Designing an antibody Fv against a bacterial HIT family protein

The target is a bacterial HIT family protein, with the sequence: MNDFYCEQVIPGKVKVEIIFETDEVMAFYHTDPFWEKHVVIISKAHIDSLSSYPNTAKLNFDFFEAIRLVTKMFEENYGGCRISSNIGSYQSSKHLHWYVHYGARLRAENGERIKM

The starting Fv, numbered sequentially along each chain, is: VH: QVQLVQSGAEVKKPGASVKVSCKASGYTFTDYTAHWVRQAPGQGLEWMGTIFPKNGITNYAQKFQGRVSMTRDTSTSTVYMELSSLRYEDTAVYYCARYYFTIRRVRKGFGLTIDNYWGQGTLVTVSS VL: QSVLTQPASVSGSPGQSITISCTGTSSEVVSLNDVSWYQQHPGKAPKLMIYEVSNRPSGVSSRFSGSKSGNTASLTISGLQAEDEADYYCFSLASSNTYVFGGGTKLTVL

In silico complex, binder last:
Amino acid sequence: MNDFYCEQVIPGKVKVEIIFETDEVMAFYHTDPFWEKHVVIISKAHIDSLSSYPNTAKLNFDFFEAIRLVTKMFEENYGGCRISSNIGSYQSSKHLHWYVHYGARLRAENGERIKM
Amino acid sequence: QVQLVQSGAEVKKPGASVKVSCKASGYTFTDYTAHWVRQAPGQGLEWMGTIFPKNGITNYAQKFQGRVSMTRDTSTSTVYMELSSLRYEDTAVYYCARYYFTIRRVRKGFGLTIDNYWGQGTLVTVSS
Amino acid sequence: QSVLTQPASVSGSPGQSITISCTGTSSEVVSLNDVSWYQQHPGKAPKLMIYEVSNRPSGVSSRFSGSKSGNTASLTISGLQAEDEADYYCFSLASSNTYVFGGGTKLTVL
């Protein structure tokens, strides 16, 4: 299973700036952002994507609390944001995540820098 | 240390325009929301508008729609407020204020925290 | 013209607690869910004392607290001190992306 978050981020092999954390979820600034401002919110447990979401009360609350705070921060600081989650063939790593993002796209989906 | 330094006092005639600057120093100019607030002598605070320096989006109080323009220059870390068609009642001290919200651990989990900074104020006097 | 109504003045003695109110004229215009409170001494820029109803910025004394009930936000100052004598303003989102200050309250410490 290719799971960058379980293998590298959660065990601390890739250092990230954590801005929200519970037993169930964590949120952090993306270290190589796709947009000018890019926060990632992930489950700590391995969950493939939103389509396999276990719908448990604690996970629901923790995800939506992280989403609520991060989107509020983006709205206050930048005037707005978009939120997305990649599912299935759109995932390069099979791990449930939300992107909260603002600004110009900096990287193509293949990882290449977009013309500045 | 974030510092906001505003341009100096101005004296203008009715009908003229004034452009007040507010230069930021410190980290990440574009991460701080900017507000413009004025205070006429002996009066309360009056919100004029907001600019988000990252994208330049502005929101103005209805009272100033059509007379106010807020802009920024990210290369100099400066925001501007221009007020046109000046009247005697526009005599006031004009403040810029910057806000930045972050998520931090607080007593009961996580919450929004704020960094808030004010410029020293710029007196604009409208007189004949 | 302000949609936020504050009393013009309040007074108290050192050591007392006082409360300054800020009432919105309509919940459709001002919800007060994001209300902030500013302190202003004469000749100085305002200082943020409370944000998001009840949160204190770093460096603000715990003697200052905020609350909200219905259309009314409240700033409470406990253990009143001479330096608390100032003007106090509530500040809140008035409509989508526009803001308003209350008319201000002069606090006198006797």

All structures and effects on binding described here are computed predictions, not measurements.

The first design makes the change VH F101W in CDR-H3, where the phenylalanine packs against target E76 and its backbone hydrogen bonds to target N77. The variant is predicted to bind the target worse. It has no reliable bound pose, so whether the larger indole crowds the site is unclear. The starting Fv remains the parent sequence.

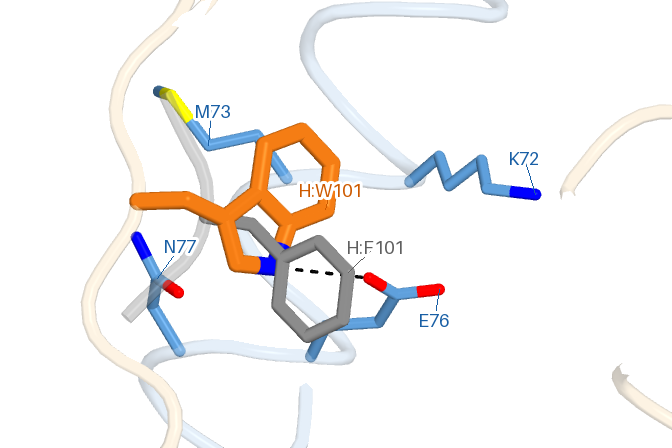
VH F101W is shown with the old side chain in gray, the new one in orange, and target K72, M73, E76 and N77 in blue. Each close-up shows one of several predicted models, with close polar atoms joined by dashes; the discussion ignores those that don't recur across predictions.

The next design, VH Y100F, removes the hydroxyl from a CDR-H3 tyrosine that rests against target N77. As for this change, the binder ends up with weaker predicted binding. Again there is no trustworthy pose to explain the loss, and the tyrosine stays.

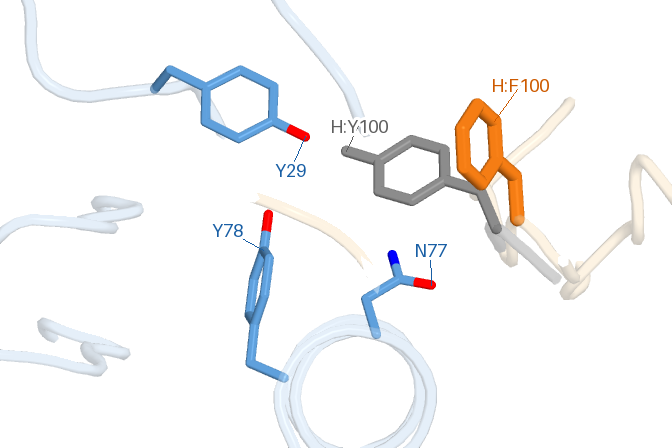
VH Y100F is shown near target Y29, N77 and Y78.

Here VH F52S is examined, in CDR-H2, where the phenylalanine lies against target Y78 and G79. Predicted binding is diminished by it. The model cannot place this variant with confidence, but serine plausibly offers too little surface to cover the end of the target helix. The change is dropped.

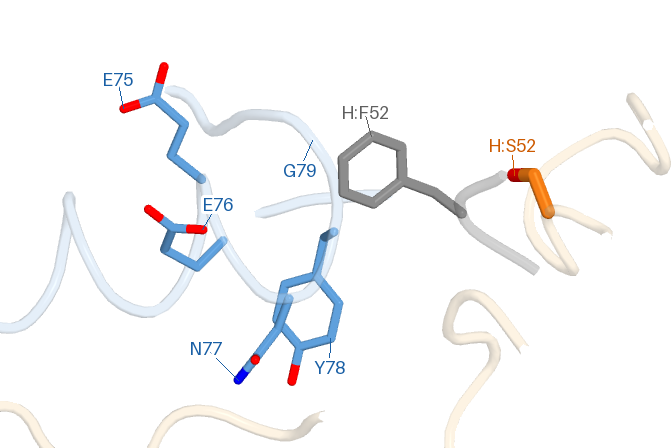
VH F52S is shown beside target E75 through G79.

VH Y32A trims a CDR-H1 tyrosine that has no steady contact with the target. By the prediction, this leaves the binder holding the target far more tightly. The alanine only grazes target N77, but VH D31 gains a hydrogen bond to target Y78, and VH K54 now packs against that ring. Removing the bulky side chain may let the neighboring loops settle closer. This design becomes the parent sequence.

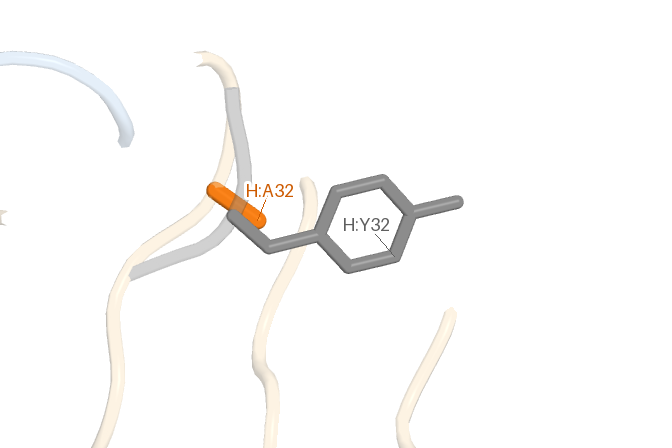
VH Y32A is shown, with no target residue near enough to be drawn.

VH L112Y replaces a CDR-H3 leucine that packs against target K72 and M73. With this change, the modelled complex seems far more loosely bound. The tyrosine keeps K72 but loses M73, and VH F110 loses touch with target E21. A long, polar-tipped ring probably fits this stretch of helix poorly and disturbs the loop. The leucine is retained.

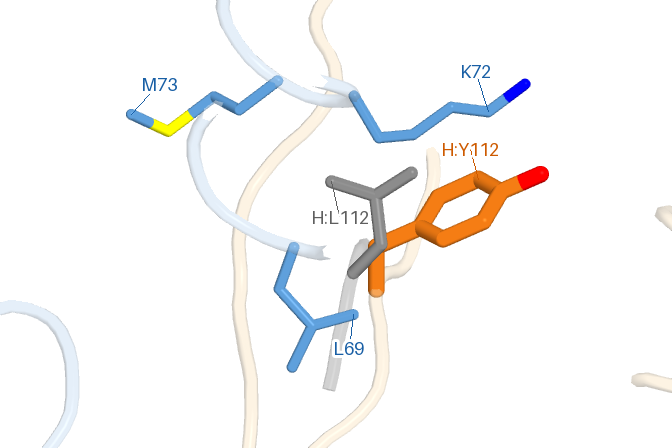
VH L112Y is shown against target L69, K72 and M73.

The next design pairs VH Y100R with VH F101W, at the positions touching target N77 and E76. The prediction flags this pair as having little effect on affinity. The arginine hardly reaches N77, while the tryptophan preserves the phenylalanine's contacts and adds target M73. VH T33 trades its hydrogen bond to the target E76 backbone for packing on N77, and VH L112 reaches target L69. Gains and losses may cancel, and neither change is kept.

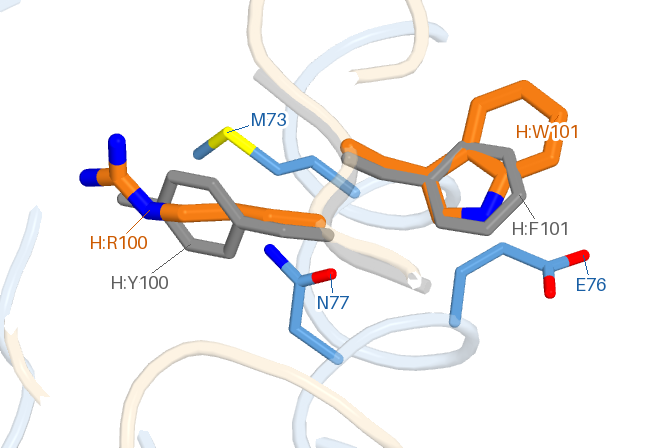
VH Y100R and VH F101W are shown with target M73, E76 and N77.

VH K54L, VH F101W and VH F110Y are then made together. The lysine forms a salt bridge with target E36 and packs on target Y78 and Y102. VH F101 sits at target E76 and N77, and VH F110 covers target I19, F20 and E21. The variant is expected to bind the target better.

The leucine gives up the salt bridge but packs against target E36, K37, Y78 and Y102, which suggests that a nonpolar side chain suits these two rings. The tryptophan keeps the old contacts. The tyrosine stays on target F20 and hydrogen bonds to the backbone of E21, though it leaves I19. VH T30 and VH T33 gain hydrogen bonds to target K37 and the N77 backbone, respectively, while VH D31 loses its bond to target Y78 and VH Y100 leaves N77. No single change can take the credit, and all three enter the parent sequence.

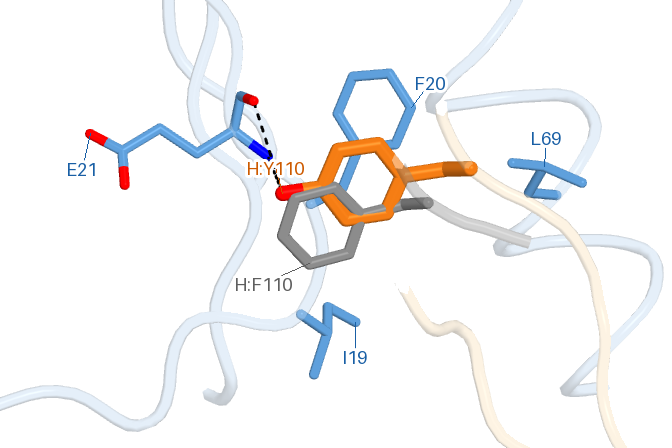
VH F110Y is shown with target I19, F20, E21 and L69.

VH Y110R exchanges the tyrosine that packs on target F20 and bonds to the E21 backbone. As for this design, the binder ends up with much weaker predicted binding. Arginine makes both of the same contacts, so these do not explain the loss, although a flexible, charged chain may cover F20 less well than a ring. The parent sequence is unchanged.

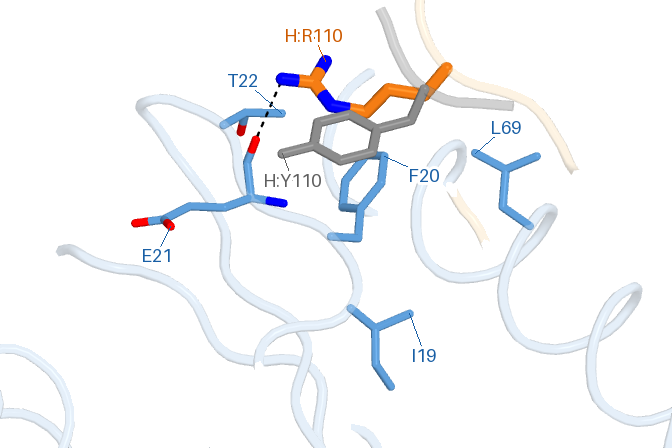
VH Y110R is shown beside target I19, F20, E21, T22 and L69.

Here VH T102V and VH I114L are examined together in CDR-H3. The threonine just brushes target M73, and the isoleucine has no lasting target contact. Predicted binding is enhanced by the pair. Neither new residue touches the target steadily, but VH D31 regains its hydrogen bond to target Y78 and adds one from its backbone to target N77. VH T33 exchanges its bonds to the target backbone for packing on N77. The benefit is presumably indirect, perhaps through loop shape, and both changes are carried forward.

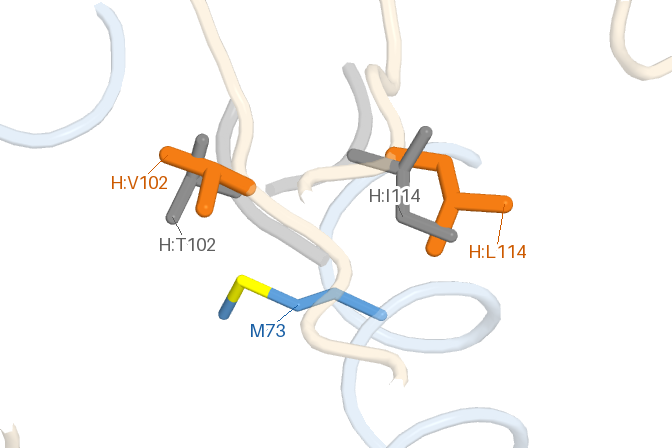
VH T102V and VH I114L are shown with target M73.

Another design combines VH L54E, VH W101K and VH I103N. The leucine packs on target K37, Y78 and Y102, the tryptophan on target E76, and the isoleucine on a hydrophobic patch of target I19, L69, V70 and M73. The model suggests that these changes leave the binder holding the target far less tightly. No dependable pose emerges. Replacing three nonpolar side chains with charged or polar ones likely strips away much of the packing, though their separate shares are unknown. All are discarded.

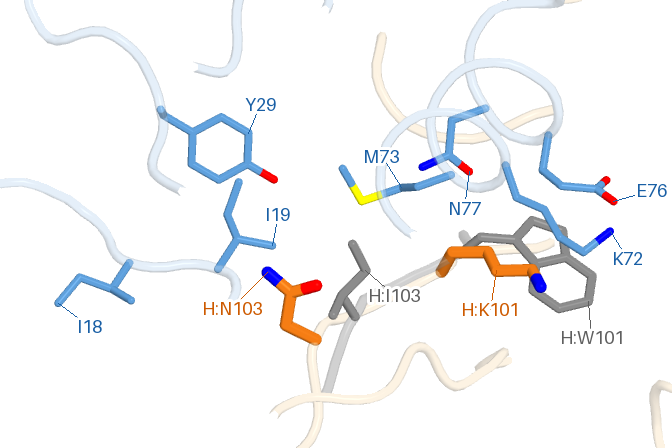
VH I103N and VH W101K are laid onto the earlier design's pose, near target residues including I19, M73, E76 and N77.

VH Y110R is now tried on the updated parent sequence, where the tyrosine still meets target F20 and the E21 backbone. With this change, the modelled complex seems more loosely bound. The arginine again keeps both contacts, and VH Y100 returns to target N77. The loss is smaller than before, but its recurrence supports a preference for the ring, which stays.

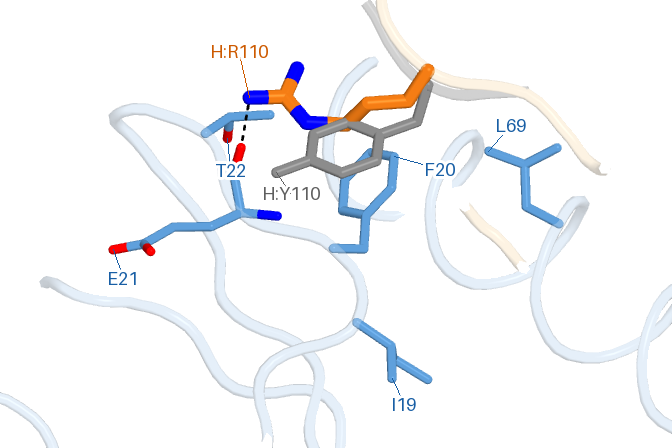
VH Y110R is shown near target I19 through T22 and L69.

VH N55L is paired with VH L112F. The asparagine hydrogen bonds to target Y102 and the Y78 backbone, and the leucine packs on target K72 and M73. The prediction flags a loss of affinity. VH L55 packs against target Y102 and G103, but its side chain cannot hydrogen bond. VH F112 keeps both helix contacts. VH D31 loses its backbone bond to target N77, while VH Y100 touches N77 again and VL E52 moves away from the like charge of target E76. The lost hydrogen bonds or the extra bulk could be responsible, and neither change is adopted.

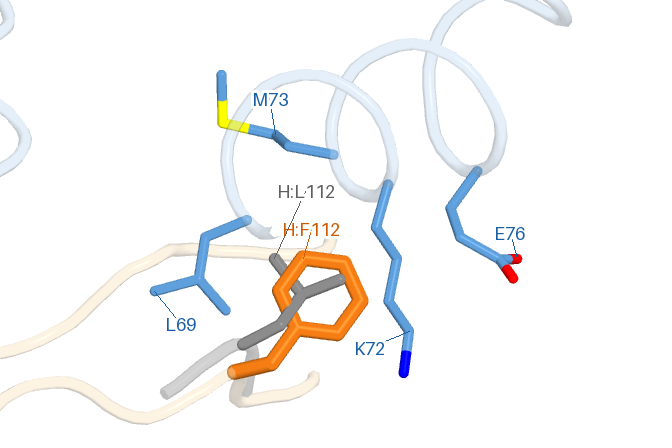
VH L112F is shown against target L69, K72, M73 and E76.

VH D31N is combined with VH Y110A. The aspartate forms a salt bridge with target K37 and hydrogen bonds to target N77 and Y78, while the tyrosine engages target F20 and E21. The variant is predicted to bind the target worse. Asparagine keeps all three partners, with a hydrogen bond replacing the salt bridge, and VH Y100 picks up target N77. Alanine still touches F20 but loses the bond to the E21 backbone. Either the missing charge or the missing ring may matter, and the parent sequence stands.

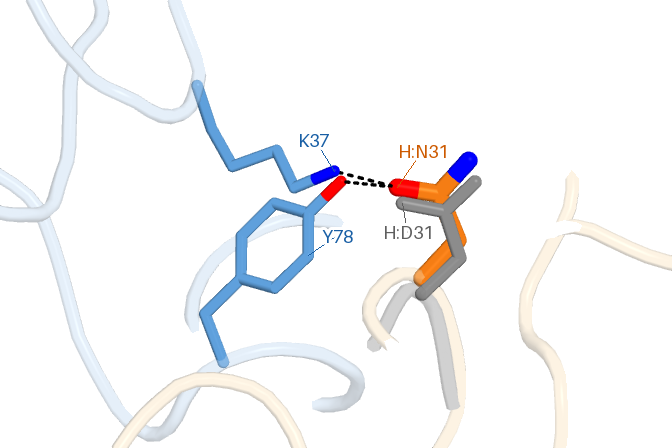
VH D31N is shown with target K37 and Y78.

VH D31S alone shortens the same aspartate, which links target K37, N77 and Y78. As for this change, the binder is predicted to bind about as well as before. Serine makes only glancing contact with all three, so the salt bridge appears dispensable. This hints that VH Y110A caused the preceding loss, although serine is not asparagine. The aspartate is retained.

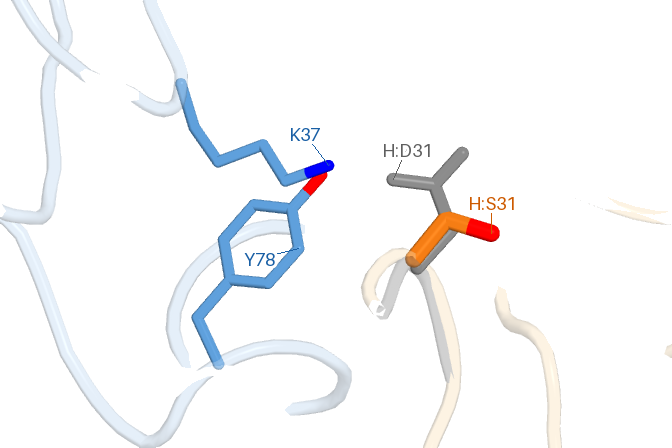
VH D31S is shown with target K37 and Y78.

The best design carries VH Y32A, K54L, F101W, T102V, F110Y and I114L. It has a confidently modelled interface and is predicted to bind far better than the starting Fv. Its sequence is: VH: QVQLVQSGAEVKKPGASVKVSCKASGYTFTDATAHWVRQAPGQGLEWMGTIFPLNGITNYAQKFQGRVSMTRDTSTSTVYMELSSLRYEDTAVYYCARYYWVIRRVRKGYGLTLDNYWGQGTLVTVSS VL: QSVLTQPASVSGSPGQSITISCTGTSSEVVSLNDVSWYQQHPGKAPKLMIYEVSNRPSGVSSRFSGSKSGNTASLTISGLQAEDEADYYCFSLASSNTYVFGGGTKLTVL

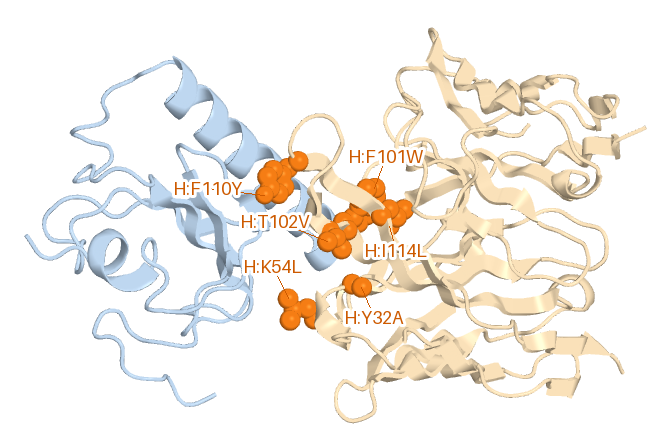
The whole final complex is shown with the target in pale blue, the binder in pale orange, and side chains that differ from the start as orange spheres.

The predictions favor a binder that covers two neighboring surfaces of this target. On the first, CDR-H3 places isoleucine at VH 103 against target I19, L69, V70 and M73, leucine at VH 112 against K72 and M73, and an aromatic ring at VH 110 against F20. VL E52 adds a salt bridge to target K72. On the second, the favored design has an aromatic residue at VH 101 against target E76, phenylalanine at VH 52 over Y78 and G79, leucine at VH 54 beside Y78 and Y102, and asparagine at VH 55 for hydrogen bonds.

The predictions also favor a small residue at VH 32 and, as a pair, valine at VH 102 and leucine at VH 114, all with little direct contact. The charge at VH 31 seems optional, and tryptophan at VH 101 fares differently depending on the accompanying changes. They argue against serine at VH 52, phenylalanine at VH 100 in the starting Fv, arginine at VH 110, tyrosine at VH 112, and making several of the nonpolar contact residues polar at once.